The target is a cyclic nucleotide-binding domain-containing protein from Gammaproteobacteria, and the binder is a nanobody; both are numbered sequentially along the chains shown, not by an antibody scheme.

Target: MTKLLENLYMFRGLSAADLSRIEAIAELESYSSGDLIFRQNDAADAFFVIQHGTVNIELDEEGDTGGHIAVATLGTGSHFGEMGFIDNQPRSASAIAASYSDILRIGYSAMKEVLESDSELSIHVYQQLARFLCSRLRLTTLDLRYERSQNLGHL
Starting nanobody: QVQLVESGGRLVQTGGSLRLSCAASGDTSSIDIMGWFRQAPGKEREFVAAILRIAPFMYYADSVAGRFTISRDNAKNTVALQMNSLKPEDTAIYYCAALAVGKSGGIKHYWGQGTQVTVSS

Predicted structure:
């Protein structure tokens, strides 16, 4: 557990003591392929770390057509569900186990207590989350720029 | 400067599998995203898959989701594309791509030379 958490981008470089405090509030949950972890627009009170497995992030199509738009696939060592920790908003997408998965659940309130006791830890964690979100935003910009550039001869 | 070198493209039968690899060299610490694009004869280059450097966050085009898997090895600065259940429609030149962020915040795109994948009926 400690080795998994210390390799997460948001916790990289933290002391063993800080990691142990975070480990103490984590709860292991197991999912079968196809299991719903949370649904878009649900209230959010925890984020998750994939100890083993894969998770699909999906958006429901407007009009309640029953269709889903795949947003991303997340693998072992990735995290998800953290947006509500940052902005207190409901789930922005659904999360579904794509394979048998062991996933750590970290409650927002418990995590906030840990961070409130240590401002350096708090700054570090939020900075890493911001960098992760910037990278995700650049991914969408890459798609848009390629389609708009039409730069097929740029090789 | 970043250089990308693809390998693994070849002829395979419908329903077969193939693994592509791409090695990055040069200023690899500037790379934020790596991925794959493909161009079939007479068509525009299209997005296939991408993965973030900082976490195993993967995004796929609808046409390949569930069949293709992108993975990375940051220690070796490589990215791989595992292609399963191949169809004739997957026939294309596959290009490795990287998005890098420069010192002044500018975004730079790098492309490999491409590797040919041909799926026979």
């Amino acid at each position: 557990m400690t080795k998994l958490l210390e390799n997460l981008y948001m916790f990289r470089g933290l002391s063993a003591a800080d990691l142990s405090r975070i480990e103490a509030i984590a709860e292991l949950e197991s999912y079968s392929s196809g299991d719903l972890i949370f649904r878009q627009n649900d209230a959010a009170d925890a984020f998750f770390v994939i100890q083993h497995g894969t998770v699909n992030i999906e958006l429901d199509e407007e009009g309640d057509t029953g269709g889903h738009i795949a947003v991303a696939t997340l693998g072992t060592g990735s995290h998800f569900g953290e947006m509500g920790f940052i902005d207190n908003q409901p789930r922005s997408a659904s999360a579904i186990a794509a394979s048998y998965s062991d996933i750590l659940r970290i409650g927002y309130s418990a995590m906030k207590e840990v961070l409130e006791s240590d401002s350096e830890l708090s700054i570090h964690v939020y900075q890493q989350l911001a960098r992760f979100l910037c990278s995700r935003l650049r991914l969408t910009t890459l798609d848009l720029r390629y389609e708009r550039s039409q730069n097929l001869g740029h090789l | 400067q970043v250089q990308l070198v693809e390998s693994g493209g070849r002829l395979v039968q419908t329903g077969g599998s193939l693994r592509l690899s791409c090695a990055a060299s040069g200023d690899t610490s500037s790379i934020d995203i790596m991925g794959w694009f493909r161009q079939a004869p007479g068509k525009e280059r299209e997005f296939v898959a991408a993965i973030l450097r900082i976490a195993p966050f993967m995004y796929y085009a609808d046409s390949v989701a569930g069949r293709f898997t992108i993975s990375r090895d940051n220690a070796k600065n490589t990215v791989a594309l595992q292609m399963n259940s191949l169809k004739p429609e997957d026939t294309a030149i596959y290009y490795c791509a990287a998005l890098a962020v420069g010192k002044s915040g500018g975004i730079k795109h790098y492309w490999g030379q491409g590797t040919q994948v041909t799926v026979s009926s």

Every structure and binding outcome here is computed, not measured, and any of them could be wrong.

Round 1 combines p.Ile33Arg, p.Ile54Tyr and p.Tyr59Ser, and the trio ranks far worse than the parent in the prediction. In the parent, Ile33 in CDR1 lies against the target's Arg138 and Leu139, Ile54 in CDR2 covers Tyr9 and Phe132, and Tyr59, also in CDR2, rests on Leu139. With all three replaced, the model no longer settles on a way of docking. One likely contributor is Arg33, which would put a positive charge beside the target's own Arg138, but the round cannot separate the three.

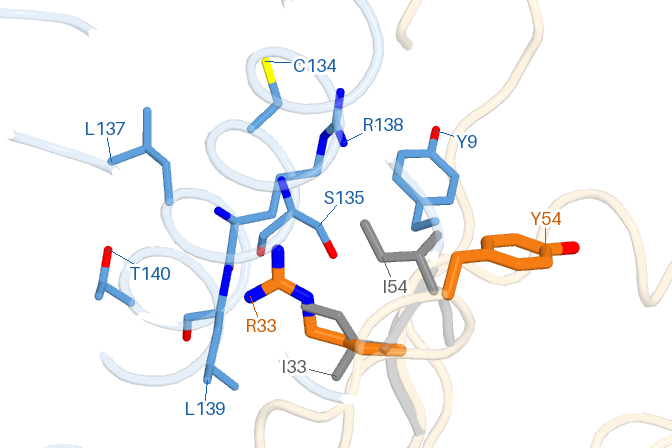
Close-up of p.Ile33Arg and p.Ile54Tyr near target residues Tyr9, Ser135, Arg138 and Leu139, with the old side chains gray, the new ones orange and the target's residues blue; the variant is laid onto the parent's pose. These views use one predicted model apiece and draw its polar contacts as dashes; the text goes by what most predictions agree on, which may be fewer bonds.

In round 2, the mutations are p.Asp32Asn, p.Ala50Tyr and p.Met58Thr. Together they are predicted to be very harmful, and the parent stays. Asp32 in CDR1 makes a hydrogen bond to the target's Ser135 and a salt bridge with Arg138. Ala50 only grazes Leu139, while Met58 pairs backbone to backbone with Thr73, on a target strand. None of this survives in a dependable pose. Asn32 is neutral, so it cannot keep the salt bridge, which may be part of the loss; the bulk of Tyr50 could be another part.

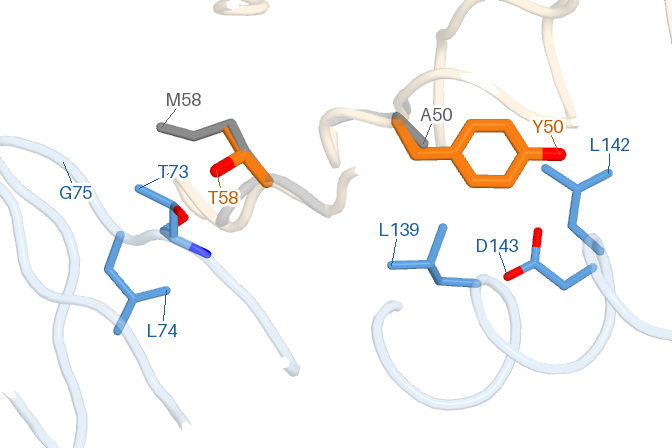
Close-up of p.Met58Thr and p.Ala50Tyr near target residues Thr73, Gly75, Leu139 and Asp143, with the variant laid onto the parent's pose.

Round 3 brings p.Asp32Gly, p.Ala55Leu and p.Phe57Trp. Predicted affinity is much lower, so nothing carries forward. Gly32 has no side chain with which to reach Ser135 or Arg138. The other two mutations enlarge CDR2 residues that already touch the target: Ala55 sits on Phe132, and Phe57 on Leu74, Phe132 and Arg136. The variant has no reliable docked arrangement. Losing the negative charge at position 32 probably matters, though the two larger side chains could share the blame.

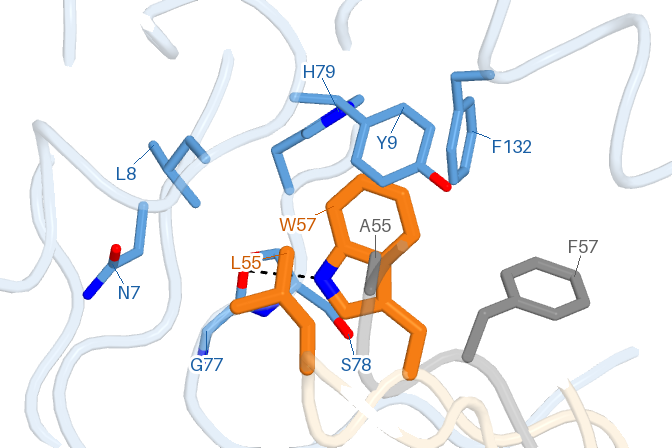
Close-up of p.Phe57Trp and p.Ala55Leu near target residues Tyr9, Ser78, His79 and Phe132.

Round 4 tries p.Ile33Glu, p.Leu52Trp and p.Pro56Thr, which come out far behind the parent in the prediction. Leu52 in CDR2 nestles against the target's Phe132, Ser135 and Arg136, close to where Ile33 meets Arg138 and Leu139; Pro56 touches Ser78 further along. Once again, the docking is lost. Glu33 has the opposite charge to Arg138, yet that attraction does not rescue the trio. Trp52 is much larger than leucine and may simply not fit, but this remains an inference from a mixed round.

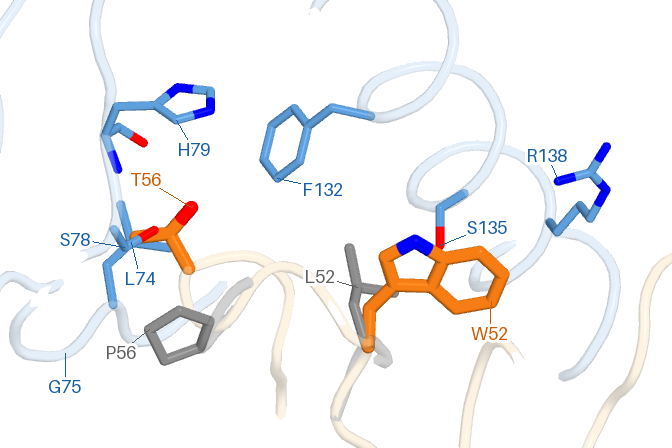
Close-up of p.Pro56Thr and p.Leu52Trp near target residues Gly75, Ser78, Phe132 and Ser135, with the variant laid onto the parent's pose.

The mutations in round 5 are p.Leu52Ile, p.Ile54Thr and p.Leu99Asp. The combination ranks worse, though this time the complex holds together. Ile52 keeps Phe132 and Ser135 and trades Arg136 for Leu139. Thr54 makes only fleeting contact with Tyr9 and Phe132, and Asp99, in CDR3, loses the hold that leucine had on Arg138 and Leu142. Nearby, Ala50 gains Leu139, while Asp32 no longer packs against Ser135 and Val101 leaves Arg138. Threonine is smaller and more polar than isoleucine, which plausibly weakens the greasy contact around Phe132.

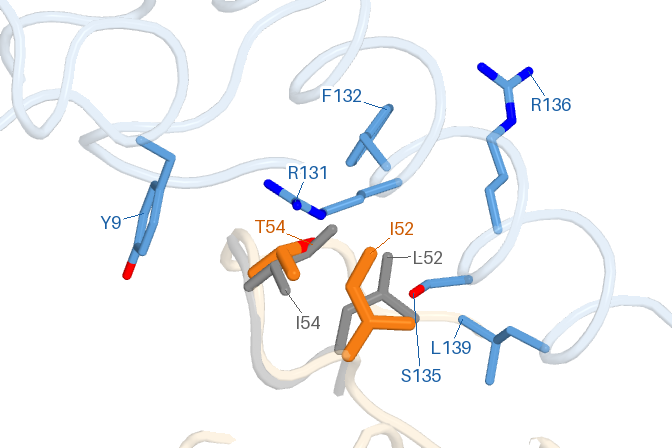
Close-up of p.Leu52Ile and p.Ile54Thr near target residues Tyr9, Phe132, Ser135 and Leu139.

Round 6 joins p.Ile33Pro, p.Phe57Met and p.Lys108Ser. A large predicted loss follows, and the parent is unchanged. Ile33 and Phe57 both have established contacts, the first with Arg138 and Leu139, the second with Leu74, Phe132 and Arg136. Lys108, in CDR3, has no lasting contact to lose. The variant's docking is too uncertain to read, so the contacts do not show which mutation is responsible.

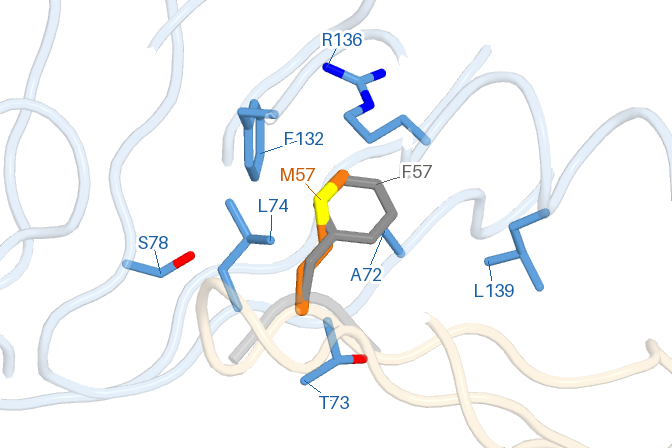
Close-up of p.Phe57Met near target residues Leu74, Phe132, Arg136 and Leu139.

Round 7 makes a single mutation, p.Tyr59Gln. It comes out ahead in the prediction and becomes the new parent. Tyr59 rests on the target's Leu139 and little else. Gln59 keeps that contact, adds Ala72, and uses its side chain to hydrogen-bond to the backbone of Val71, on a target strand. A polar amide suits an exposed strand backbone, which probably explains the gain.

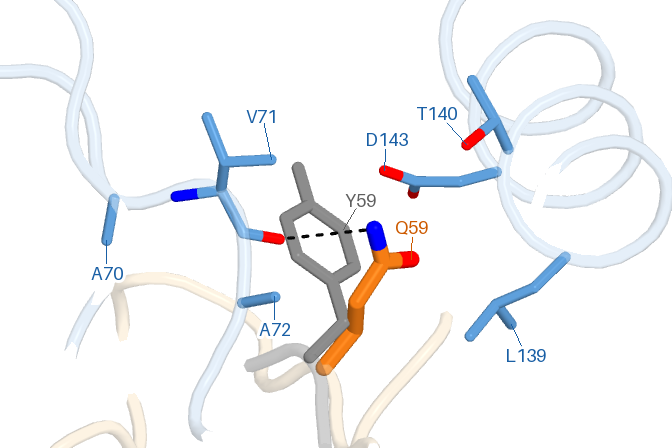
Close-up of p.Tyr59Gln near target residues Val71, Ala72 and Leu139.

Next door, round 8 tests p.Met58Ser, and predicted affinity is lower. Met58 both pairs with the backbone of Thr73 and packs against that residue. Ser58 keeps the backbone pairing and adds a side-chain hydrogen bond to Thr73's backbone, but the packing goes. Elsewhere, the binder's Phe47 picks up Asp143. The extra hydrogen bond apparently does not repay the loss of methionine's larger, greasier surface.

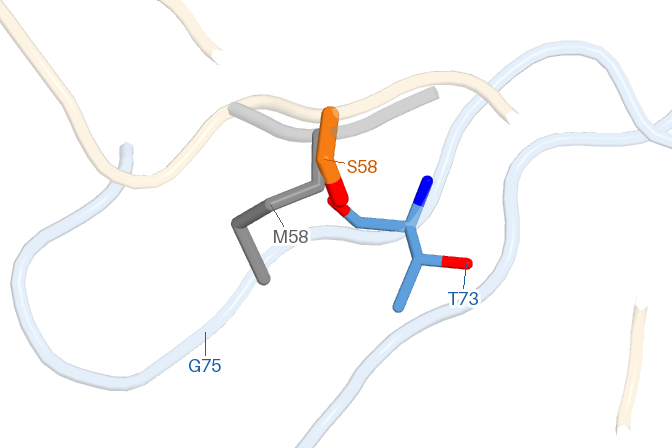
Close-up of p.Met58Ser near target residues Thr73 and Gly75.

Round 9 applies p.Arg53Gln, p.Ala55Met and p.Gly106Glu. The set ranks better than the parent, and all three carry forward. Arg53 in CDR2 and Gly106 in CDR3 have no steady target contact, and neither do their replacements. Met55 is the visible change: where alanine reaches only Phe132, methionine also covers Ser78 and His79. Pro56 gains a backbone hydrogen bond to Ser78 while losing its contact with Gly77. The longer hydrophobic side chain is a reasonable explanation, but the round does not isolate it.

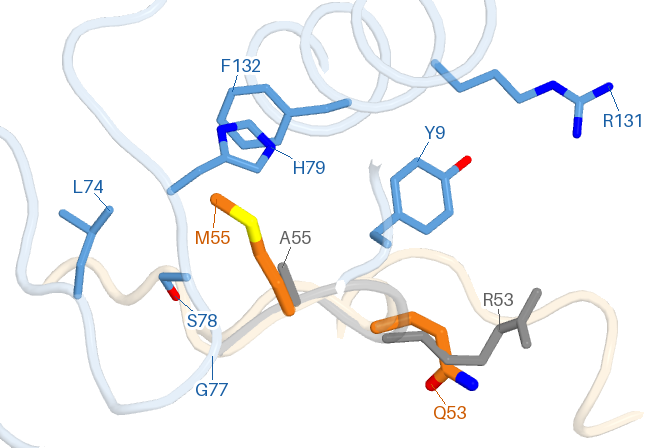
Close-up of p.Ala55Met and p.Arg53Gln near target residues Ser78, His79 and Phe132.

Round 10 returns to CDR3 with p.Leu99Lys, which is predicted to be harmful. On paper it looks richer: Leu99 now only brushes Arg138, whereas Lys99 packs on Arg138 and Leu142 and hydrogen-bonds to Arg138's backbone and to Thr141. More contacts do not mean a better ranking here. A likely cost is the placing of one positive charge next to another, Arg138.

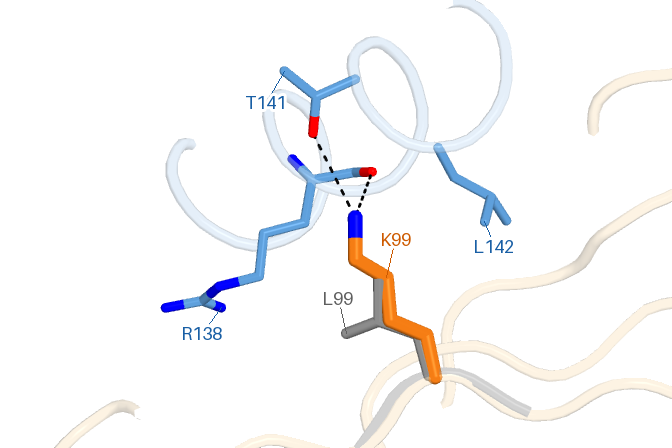
Close-up of p.Leu99Lys near target residues Arg138, Thr141 and Leu142.

Round 11 puts p.Ile33Leu, p.Leu52Tyr and p.Pro56Lys together, and the result falls far behind in the prediction. In the parent, Ile33 still covers Arg138 and Leu139, Leu52 sits among Phe132, Ser135 and Leu139, and Pro56 holds Gly75 and Ser78 through backbone hydrogen bonds. The variant gives no trustworthy pose. Tyr52 is bulkier and more polar than leucine, so a poor fit there is plausible, although Lys56 or even the mild change at 33 could contribute.

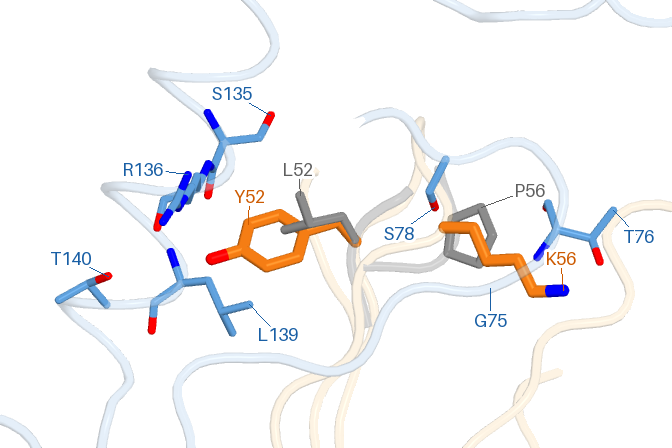
Close-up of p.Pro56Lys and p.Leu52Tyr near target residues Gly75, Ser78, Ser135 and Leu139, with the variant laid onto the parent's pose.

Round 12 goes the other way in size at one position, with p.Leu52Gly alongside p.Leu99Phe and p.Ile107Phe. Predicted affinity is far lower. Gly52 gives up the whole side chain that touches Phe132, Ser135 and Leu139. Leu99 and Ile107, both in CDR3, have only light contact with Arg138 to begin with. The model cannot place the variant firmly, and the hole left at position 52 is a probable reason, if not a proven one.

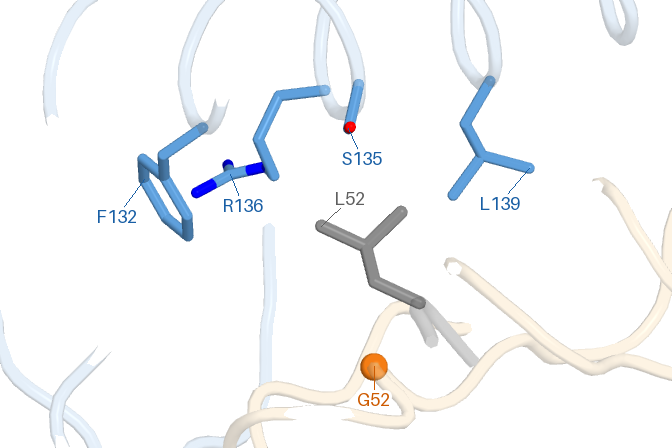
Close-up of p.Leu52Gly near target residues Phe132, Ser135, Arg136 and Leu139.

Round 13 tests p.Phe57Met by itself. It is predicted to be harmless, about level with the parent, which stays in place. Phe57 touches Ala72, Leu74, Phe132, Arg136 and Leu139, and Met57 touches the same five; only Gln59's contact with Ala72 drops out. Both side chains are large and hydrophobic, so this spot seems not to need an aromatic ring.

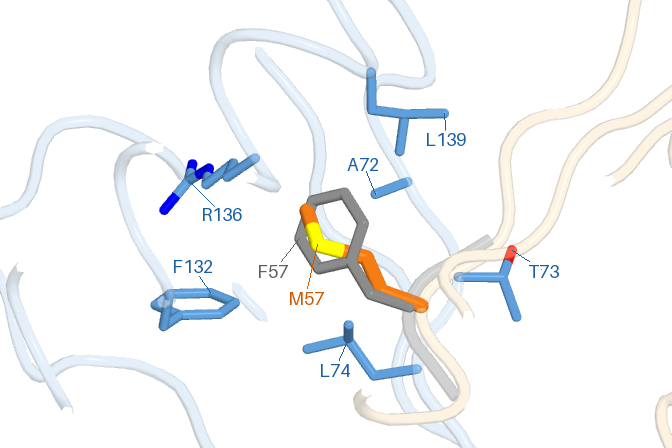
Close-up of p.Phe57Met near target residues Ala72, Leu74, Phe132 and Arg136.

In round 14, p.Ile33Pro also stands alone, and it ranks worse. Pro33 itself keeps Arg138 and Leu139 and even adds Leu142. The damage shows next door: Asp32 loses its salt bridge with Arg138 and its packing on Ser135, and Val101 lets go of Arg138, while Ile54 gains Ser135. Losing that pairing of opposite charges is the likeliest cause.

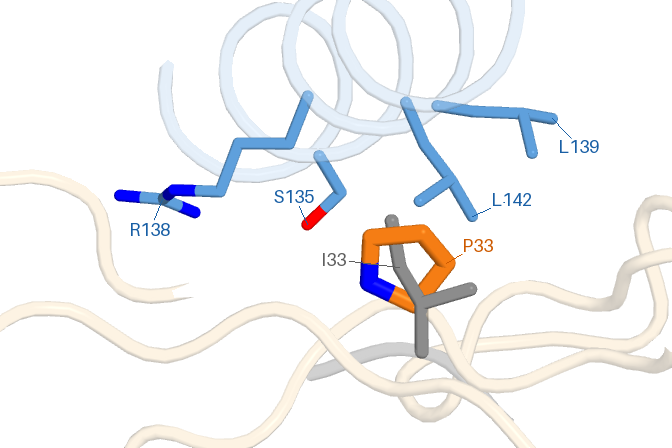
Close-up of p.Ile33Pro near target residues Ser135, Arg138, Leu139 and Leu142.

Round 15 makes the gentle swap p.Leu99Ile, with no real change in predicted affinity, and the parent remains. Leu99 lightly touches Arg138; Ile99 packs on Leu142 instead. The two side chains match in size and greasiness, which fits the flat result.

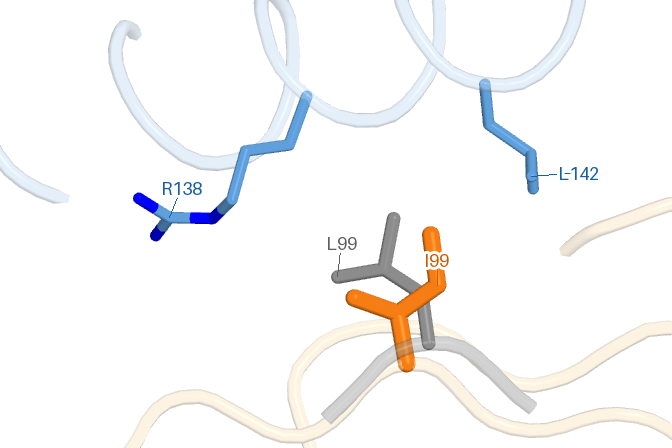
Close-up of p.Leu99Ile near target residues Arg138 and Leu142.

Round 16 combines p.Phe57Met, p.Ile107Gln and p.Lys108Tyr. The trio comes out ahead in the prediction and becomes the parent. Met57 keeps most of phenylalanine's contacts, giving up Leu139. Gln107 moves from a light touch on Arg138 to packing on Arg145. Tyr108, where lysine had no steady contact, packs on Leu142 and Tyr146, and its backbone hydrogen-bonds to Tyr146. Glu106 now reaches Arg138 and Thr141, while Gln59 leaves Ala72. Since p.Phe57Met alone is neutral, the gain probably comes from the CDR3 changes, perhaps through Tyr108's broad aromatic surface, but 107 and 108 are not tested apart.

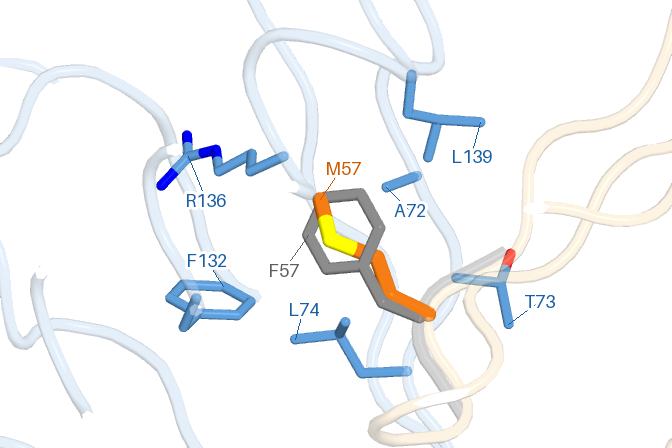
Close-up of p.Phe57Met near target residues Leu74, Phe132, Arg136 and Leu139.

This last parent is the best design overall, and it ranks far better than the starting nanobody in the prediction.

Final nanobody: QVQLVESGGRLVQTGGSLRLSCAASGDTSSIDIMGWFRQAPGKEREFVAAILQIMPMMQYADSVAGRFTISRDNAKNTVALQMNSLKPEDTAIYYCAALAVGKSGEQYHYWGQGTQVTVSS

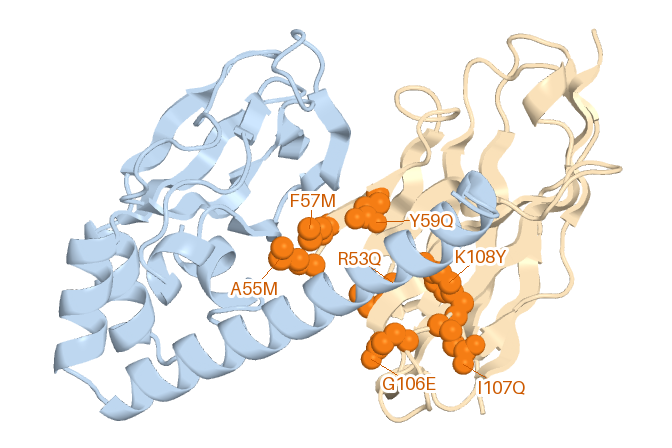
The whole final complex, with the target in pale blue, the binder in pale orange and the side chains that differ from the start shown as orange spheres.

What, then, do the predictions favor against this target? On its helix around Ser135 to Leu142, they favor a negative charge at binder position 32, where Asp32 meets Arg138; every round that replaces or disturbs it falls behind, though never with that change isolated. Position 33 is best left as isoleucine: proline alone is worse, and arginine, glutamate and leucine all appear in failing groups. Position 52 seems to want leucine, since larger, smaller and even similar replacements all sit in losing combinations. Position 99 accepts leucine or isoleucine, while lysine is worse alone and aspartate belongs to a losing trio.

Around Phe132 and the neighboring strands, greasy side chains suit positions 54, 55 and 57. Met55 arrives with a gain, though in company, and position 57 takes phenylalanine or methionine equally well. Position 58 favors methionine over serine for its packing on Thr73, and position 59 favors glutamine, the clearest single gain, for its bond to the strand backbone. At the far end of CDR3, Gln107 and Tyr108 together look useful near Arg145 and Tyr146. The things to avoid are a positive charge beside Arg138, drastic size changes at position 52, and the assumption that an added hydrogen bond always pays for lost hydrophobic contact.